Designing an antibody Fv against rabbit cystatin-C

Target, cystatin-C from Oryctolagus cuniculus (residues unprefixed): ARTRQSPRLLGGLEDVDAQEKDVQRALGFAESEYNKGSNDRYHSRALQVVRARRQIVSGVKYYLDVLIGRTTCTKTQTNLANCPFHDQPDLQRKMLCSFEIYSVPWLNKISLLKSDCQNA

Starting Fv (heavy chain H:, light chain L:, each numbered sequentially): VH: EVQLVQSGAEVKKPGASVKVSCKASGYTLTSHAMHWVRQAPGQGLEWIGGIVPLIDEAKYRRKFQGRVTMTADTSTSTVYMELSSLRSEDTAVYYCTRGYLTPTTYYFDYWGQGTLVTVSS VL: DVQVTQSPSSLSASVGDRVTITCRSSQSVSFSNYKNSLSWYLHKPGKAPQLLIYGASTRASGVPDRFSGSGSGTDFTLTISSLQPEDFATYYCLQISSTSTTFGQGTKVEIK

Predicted structure:
Amino acid sequence: ARTRQSPRLLGGLEDVDAQEKDVQRALGFAESEYNKGSNDRYHSRALQVVRARRQIVSGVKYYLDVLIGRTTCTKTQTNLANCPFHDQPDLQRKMLCSFEIYSVPWLNKISLLKSDCQNA
Amino acid sequence: EVQLVQSGAEVKKPGASVKVSCKASGYTLTSHAMHWVRQAPGQGLEWIGGIVPLIDEAKYRRKFQGRVTMTADTSTSTVYMELSSLRSEDTAVYYCTRGYLTPTTYYFDYWGQGTLVTVSS
Amino acid sequence: DVQVTQSPSSLSASVGDRVTITCRSSQSVSFSNYKNSLSWYLHKPGKAPQLLIYGASTRASGVPDRFSGSGSGTDFTLTISSLQPEDFATYYCLQISSTSTTFGQGTKVEIK
Repeated sequence: ARTRQSPRLLGGLEDVDAQEKDVQRALGFAESEYNKGSNDRYHSRALQVVRARRQIVSGVKYYLDVLIGRTTCTKTQTNLANCPFHDQPDLQRKMLCSFEIYSVPWLNKISLLKSDCQNA
Repeated sequence: EVQLVQSGAEVKKPGASVKVSCKASGYTLTSHAMHWVRQAPGQGLEWIGGIVPLIDEAKYRRKFQGRVTMTADTSTSTVYMELSSLRSEDTAVYYCTRGYLTPTTYYFDYWGQGTLVTVSS
Repeated sequence: DVQVTQSPSSLSASVGDRVTITCRSSQSVSFSNYKNSLSWYLHKPGKAPQLLIYGASTRASGVPDRFSGSGSGTDFTLTISSLQPEDFATYYCLQISSTSTTFGQGTKVEIK
């Protein structure tokens, strides 16, 4: 059988491992932007990355589907990365969010293009 | 085939401005950043700055900040570099070059033919 | 500022010689998650620069296998295993990070 030339991968949308360092950096940015826009006194962070996709278009475009959970820490506390999640029904809150993030690494620039969250 | 075609040579007096064009073909202008690099006589290559046409945002080397402006016109697939307050030290060949980003690295893959700018009294 | 220094600044060599050019960055080369955003270019008078190596060690399409690159962190090497007549040129490394985009000063390879 004839071996087909690989298609050009640049610009294609690909599923990626959420644990890749660049994806984790984009996730941290998305969490920061979520908390900046939230009226909640509690800090929220990712419970689970449901799906991560990446596309190269002049920079890197990330599509992150993330389950965001309210933590027991307030936004004014330090060391928020490992705050426990609220587990009592009247304080528990989960949001399913789709983030679109655009990063231009050589500019040291990252921006949130789109955010869509709904109660989970 | 990707091609970058630059405007012709320019002769300018000190204090004037020059605007060099770089017309891209063989790809969509907004899919890649465009960079400008110069070489003065007897000198090495020097990065001036770059523009991301997709978001209309540029970054310049500090020594050119305030004298250089980069713009893009997606309708004509053309990037421009304007350098103002010209000095004799700005005499150089100016190149446009395309930035190519992969998941693991970044480099300049295609280059324009170069534009000689001469600044003389 | 990140400084990028090539060594040597010039050299004389004969066809068939093995040539080694080094590139040293004053800070570790990083670019977001990218480990090696260092590339090598060939430049001849009157011609546009030509990409040879990207990602420190990957040859660009159409570049002969006598060209190879290696290194990481701050120290990088371009090697030409057997110099050919068309290889007499000036060679530049380019370092790109989130804070700088810097060429080395160049290495001129001349016929002995």

All structures and outcomes here are computed predictions rather than measurements, so real binding may differ.

1. The first candidate is L:F31Y/L:S32G/L:N33G. The original residues pack on P105, hydrogen-bond to R25 and hydrogen-bond to D22, respectively. Predicted binding is essentially unchanged, so the starting design remains the baseline. The tyrosine adds packing and a hydrogen bond with W106, while L:G33 gives up D22, so gains and losses may cancel.

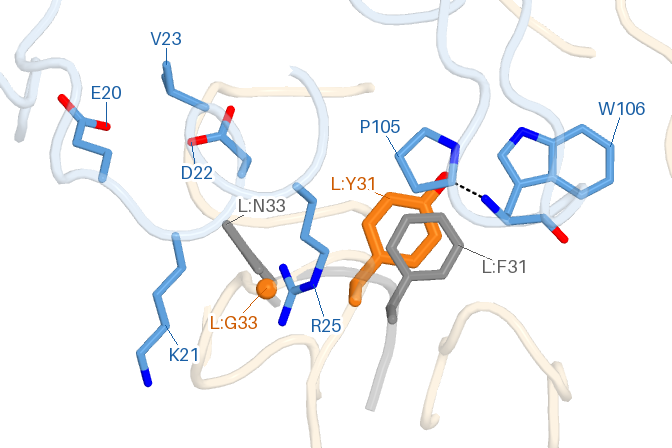
L:N33G and L:F31Y near D22, R25, P105 and W106, with old side chains gray, new ones orange and target residues blue. Each close-up shows one of several predicted models, with close polar atoms joined by dashes; the text follows the consensus of the predictions, so the two can differ.

2. H:T30L/H:V52L/H:E57A changes a threonine whose backbone bonds to S58, a valine against W106 and L107, and a glutamate salt-bridged to K109. Predicted affinity decreases sharply. The complex cannot be modelled reliably, so there are no new contacts to explain why.

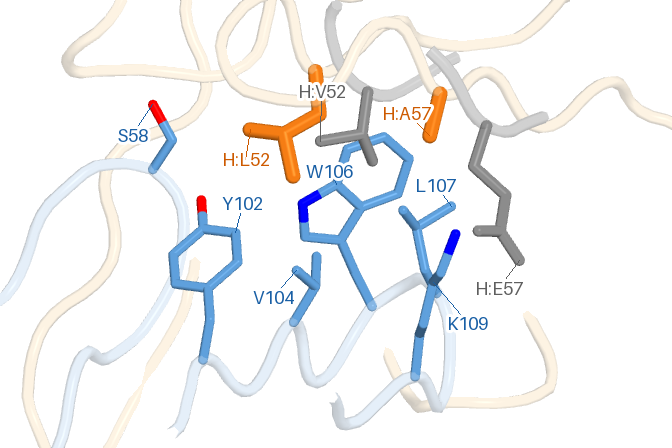
H:V52L and H:E57A, shown with W106, L107 and K109.

3. In H:V52N/H:P103E/L:S32Q, the outgoing valine touches W106 and L107, the proline touches I56, and the serine bonds to R25. Predicted binding is improved, and this becomes the baseline. H:N52 hydrogen-bonds to Y102, H:E103 forms salt bridges with R8 and R54 despite nearby E14, and L:Q32 lies against R25. The new polar pairings plausibly help, though their contributions cannot be separated.

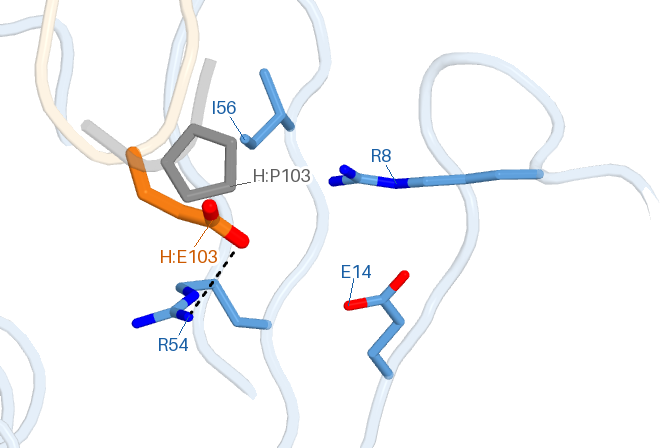
H:P103E among R8, E14, R54 and I56.

4. H:S31M/H:H32V alters two residues that bond to S58 through their backbones, the histidine also touching L10. The pair is predicted to be harmless but no help, and is not kept. Both bonds survive and the methionine reaches G11 and V57, perhaps offset by packing lost at R54, I56 and K109.

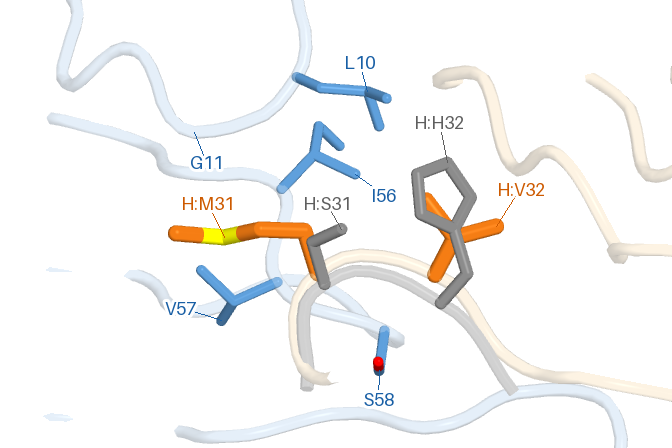
H:S31M and H:H32V beside L10, G11, V57 and S58.

5. H:S31M/H:H32V/H:Y106V repeats that pair and also replaces a tyrosine that packs against and hydrogen-bonds to the target's W106. Predicted affinity increases, and all three are carried forward. H:M31 touches L10, G11 and V57, while H:V106 has no consistent partner. Comparison with candidate 4 credits H:Y106V in this background. A smaller residue may let the loops settle around W106, which H:K59 now packs against.

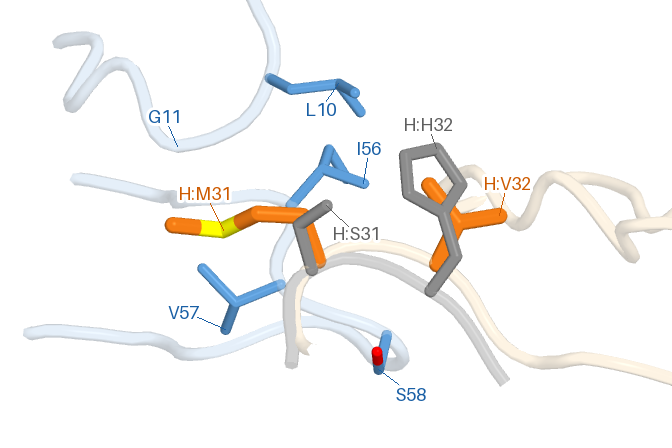
H:S31M and H:H32V, with L10, G11 and I56 through S58.

6. Next is H:L54F/H:E103H. The leucine rests on V57 and Y102, and the glutamate pairs with R8 and R54 while sitting close to acidic E20 and D22. Predicted binding is slightly improved, making this the baseline. H:F54 keeps the same partners, and H:H103 touches D22 and R54 without salt bridges. Aromatic packing or reduced repulsion may just outweigh the lost charge pairing.

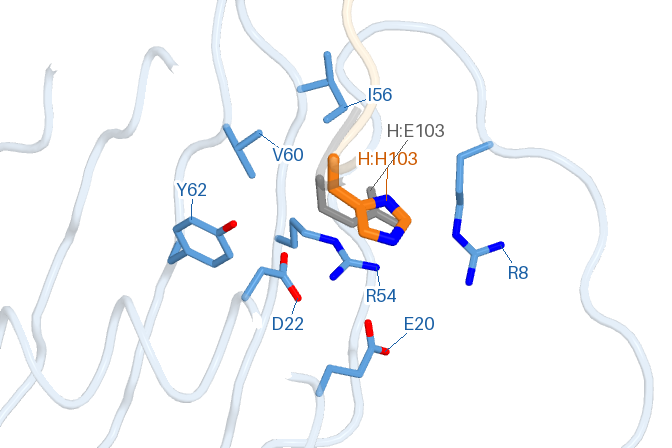
H:E103H amid R8, E20, D22 and R54.

7. H:H103P/L:Q32S restores two starting residues, replacing a histidine against D22 and R54 and a glutamine against R25. Predicted affinity holds about level, and the baseline stays. Proline retains the histidine's partners and adds I56, which may compensate for the light chain loosening around D22, R25 and P105.

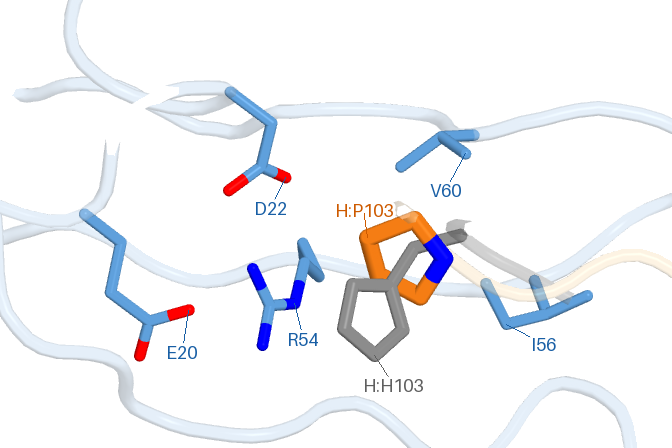
H:H103P next to D22, R54 and I56.

8. H:T30I/H:N52A/L:N33G involves a backbone bond to S58, the hydrogen bond to Y102, and light-chain contacts with D22 and R25. The combination is predicted to be harmful. H:I30 preserves its bond, but H:A52 only packs on V104, and L:G33 bonds to K21 through its backbone. Losing the hydrogen bond of either asparagine is a likely cause.

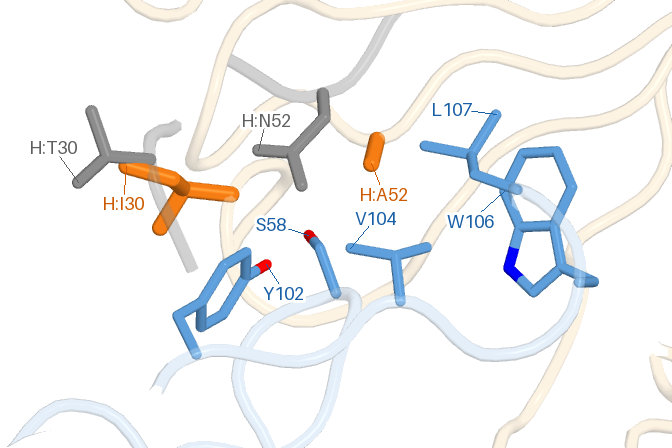
H:N52A and H:T30I, with S58, Y102 and V104.

9. With H:N52V/H:H103S/L:Q32G, the residues replaced are the asparagine bonded to Y102, the histidine on D22 and R54, and the glutamine on R25. Predicted binding is greatly reduced. Valine nestles among Y102, V104, W106 and L107, but its side chain cannot hydrogen-bond, and the serine and glycine hardly reach the target. The extra hydrophobic contact apparently cannot cover these combined losses.

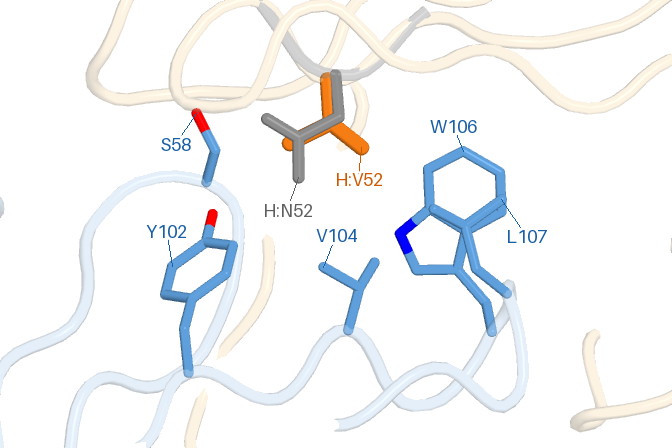
H:N52V facing Y102, V104, W106 and L107.

10. H:M31T/H:P53L exchanges the methionine lying on L10, G11 and V57, and a proline that only grazes S58. Predicted affinity probably decreases, and the baseline is retained. Threonine touches P7 and L10 but misses G11 and V57, and leucine adds no contact. H:T30 and H:V32 lose their bonds to S58 while others form, suggesting a shifted fit against this target loop.

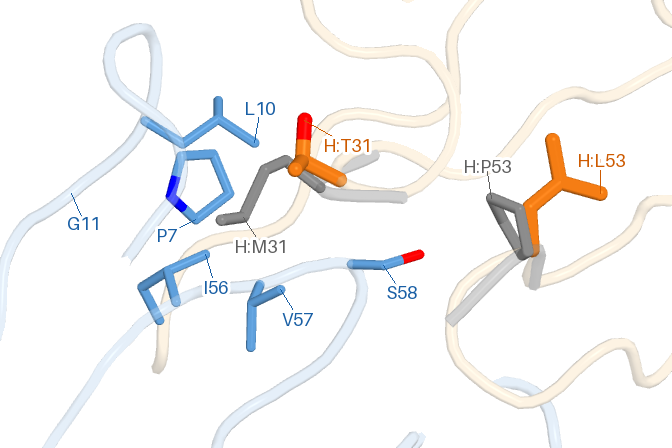
H:M31T and H:P53L near P7, L10, V57 and S58.

11. In H:I51Y/H:I55M/L:Y34R, the first isoleucine scarcely meets W106, the second contacts Y102 and K109, and the tyrosine rests on P105. Together the mutations are predicted to be harmful. The two heavy-chain positions keep their partners, while L:R34 leaves P105 for salt bridges with E20 and D22, and L:N33 comes away from D22. These contacts do not clearly explain the decline.

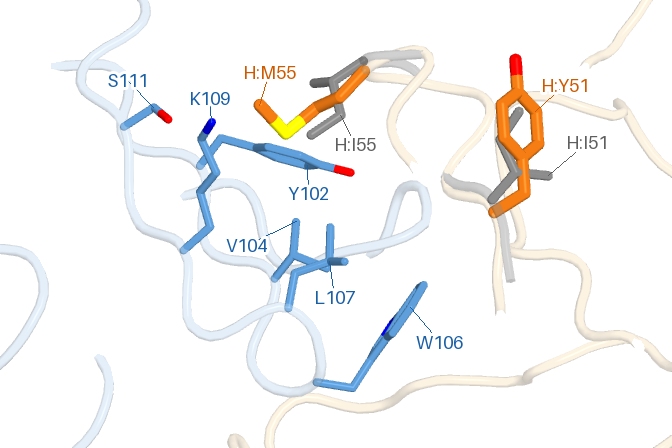
H:I55M and H:I51Y alongside Y102, W106 and K109.

12. H:T30L/L:Q32S revisits the threonine bonded to S58 and the glutamine packed on R25. Predicted binding is about unchanged, so neither is adopted. Leucine keeps the S58 bond, as expected for an interaction made by the backbone. Serine hydrogen-bonds to R25 and seems a fair substitute for glutamine.

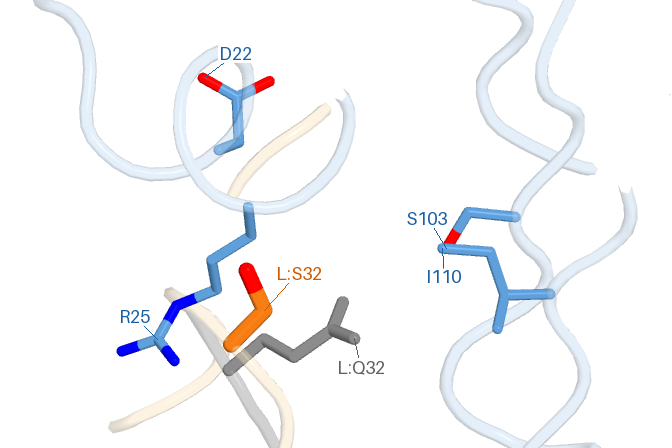
L:Q32S with D22, R25 and S103.

13. H:M31S/H:N52V/H:F54L returns three positions to their starting residues. In the baseline, the methionine covers L10, G11 and V57, the asparagine bonds to Y102, and the phenylalanine contacts V57 and Y102. There is a large decrease in predicted affinity. Serine loses G11 and V57, and neither H:V52 nor H:L54 engages Y102. Together with candidates 8 and 9, this suggests that H:N52 matters, although none changes it alone.

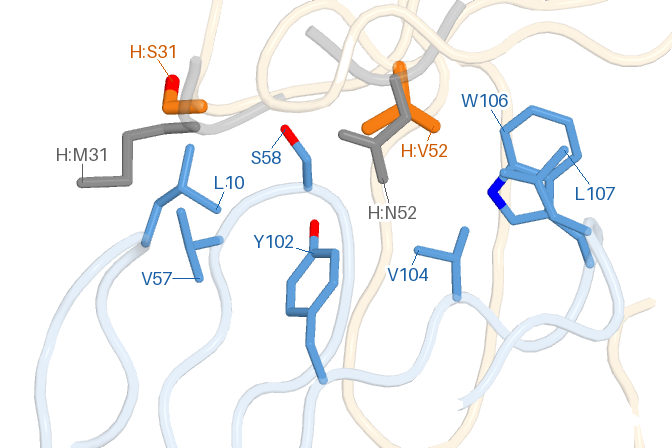
H:M31S and H:N52V, with L10, V57, Y102 and W106.

14. H:M31S/H:V32H/L:Q32G replaces the same methionine, its neighbor on L10, and the glutamine on R25. Predicted binding is reduced. Both heavy-chain residues still bond to S58, but their packing disappears, H:Y100 also leaves L10, and glycine hardly reaches R25. Thinner hydrophobic cover around L10 may be responsible, possibly with the lost R25 contact.

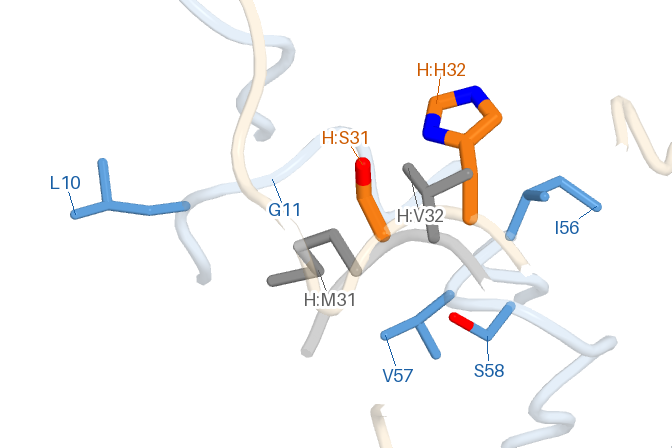
H:M31S and H:V32H opposite L10, G11, V57 and S58.

15. H:G99L/H:H103E changes a glycine with no stable target contact and the histidine against D22 and R54. The pair is predicted to be helpful and becomes the baseline. Leucine packs on W106, and glutamate recovers the salt bridges to R8 and R54, though near E14 and E20. Filling space beside the tryptophan is an attractive explanation, since candidate 6 gives up this glutamate without a net loss, but either mutation could contribute.

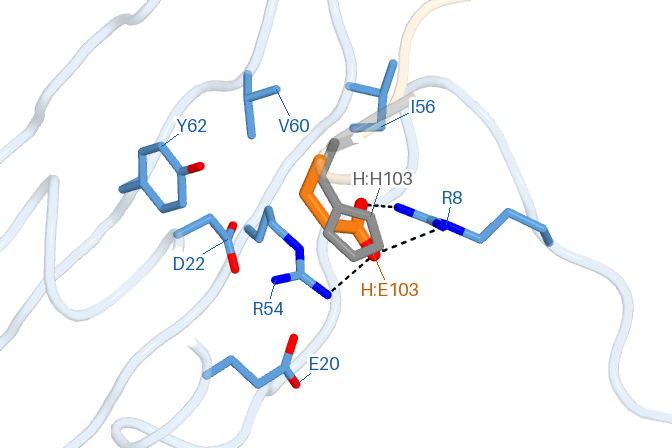
H:H103E surrounded by R8, E20, D22 and R54.

16. H:P53S/H:I55V/L:N33E acts on the proline at the edge of S58, the isoleucine on Y102, and the asparagine contacting D22 and R25. Predicted binding is probably reduced, so the baseline stands. Valine still touches Y102, serine has no lasting contact, and glutamate forms a salt bridge with R25. Placing an acid against D22, or losing the proline's rigidity, might cancel that benefit.

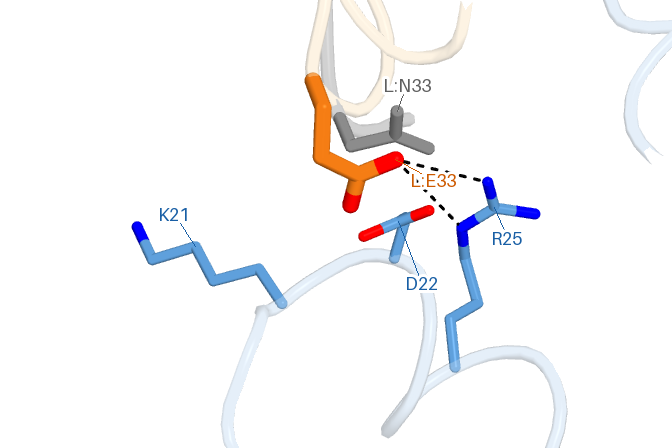
L:N33E beside K21, D22 and R25.

17. H:E103K/L:Q32I swaps the glutamate paired with R8 and R54 and the glutamine touching R25 and P105. Predicted affinity decreases steeply. Lysine finds E20 but loses both arginine salt bridges and puts positive charge beside R54, while isoleucine keeps only R25. The charge reversal is the likelier cause, though it is not tested alone.

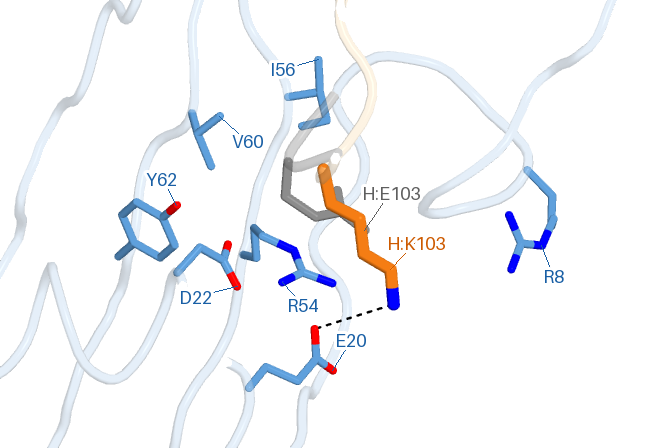
H:E103K with R8, E20 and R54.

The best design is candidate 15, whose predicted binding is greatly improved over the start. It carries H:S31M/H:H32V/H:V52N/H:L54F/H:G99L/H:P103E/H:Y106V/L:S32Q.

Final sequence: VH: EVQLVQSGAEVKKPGASVKVSCKASGYTLTMVAMHWVRQAPGQGLEWIGGINPFIDEAKYRRKFQGRVTMTADTSTSTVYMELSSLRSEDTAVYYCTRLYLTETTVYFDYWGQGTLVTVSS VL: DVQVTQSPSSLSASVGDRVTITCRSSQSVSFQNYKNSLSWYLHKPGKAPQLLIYGASTRASGVPDRFSGSGSGTDFTLTISSLQPEDFATYYCLQISSTSTTFGQGTKVEIK

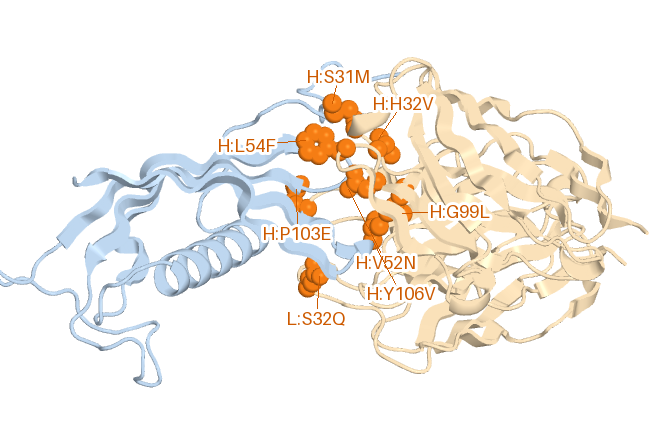
The final complex, with the target pale blue, the binder pale orange and side chains that differ from the start as orange spheres.

The predictions favor a binder that covers the hydrophobic stretch from Y102 to L107. W106 is met by H:A33, H:H35 and a leucine at H:99, with valine preferred to tyrosine at H:106. Y102 suits a hydrogen-bonding asparagine at H:52, flanked by hydrophobic H:F54 and H:I55. Aromatic L:F31 and L:Y34 cover P105, and acidic H:E57 pairs with K109.

At S58, the modelled anchor is the backbone of H:30 to H:32, so H:30 tolerates leucine, while methionine at H:31 adds packing on G11 and V57. Glutamate at H:103 complements R8 and R54, although histidine and proline also appear acceptable on this patch of mixed charge. Near D22 and R25, the predictions favor neutral polar residues: glutamine or serine at L:32 and asparagine at L:33.

They disfavor designs with a nonpolar H:52, a shorter H:31 or lysine at H:103, and probably those replacing H:P53, though each warning comes from combined mutations. New salt bridges are no guarantee either, as the candidates that add them at L:33 and L:34 bring no gain in predicted affinity.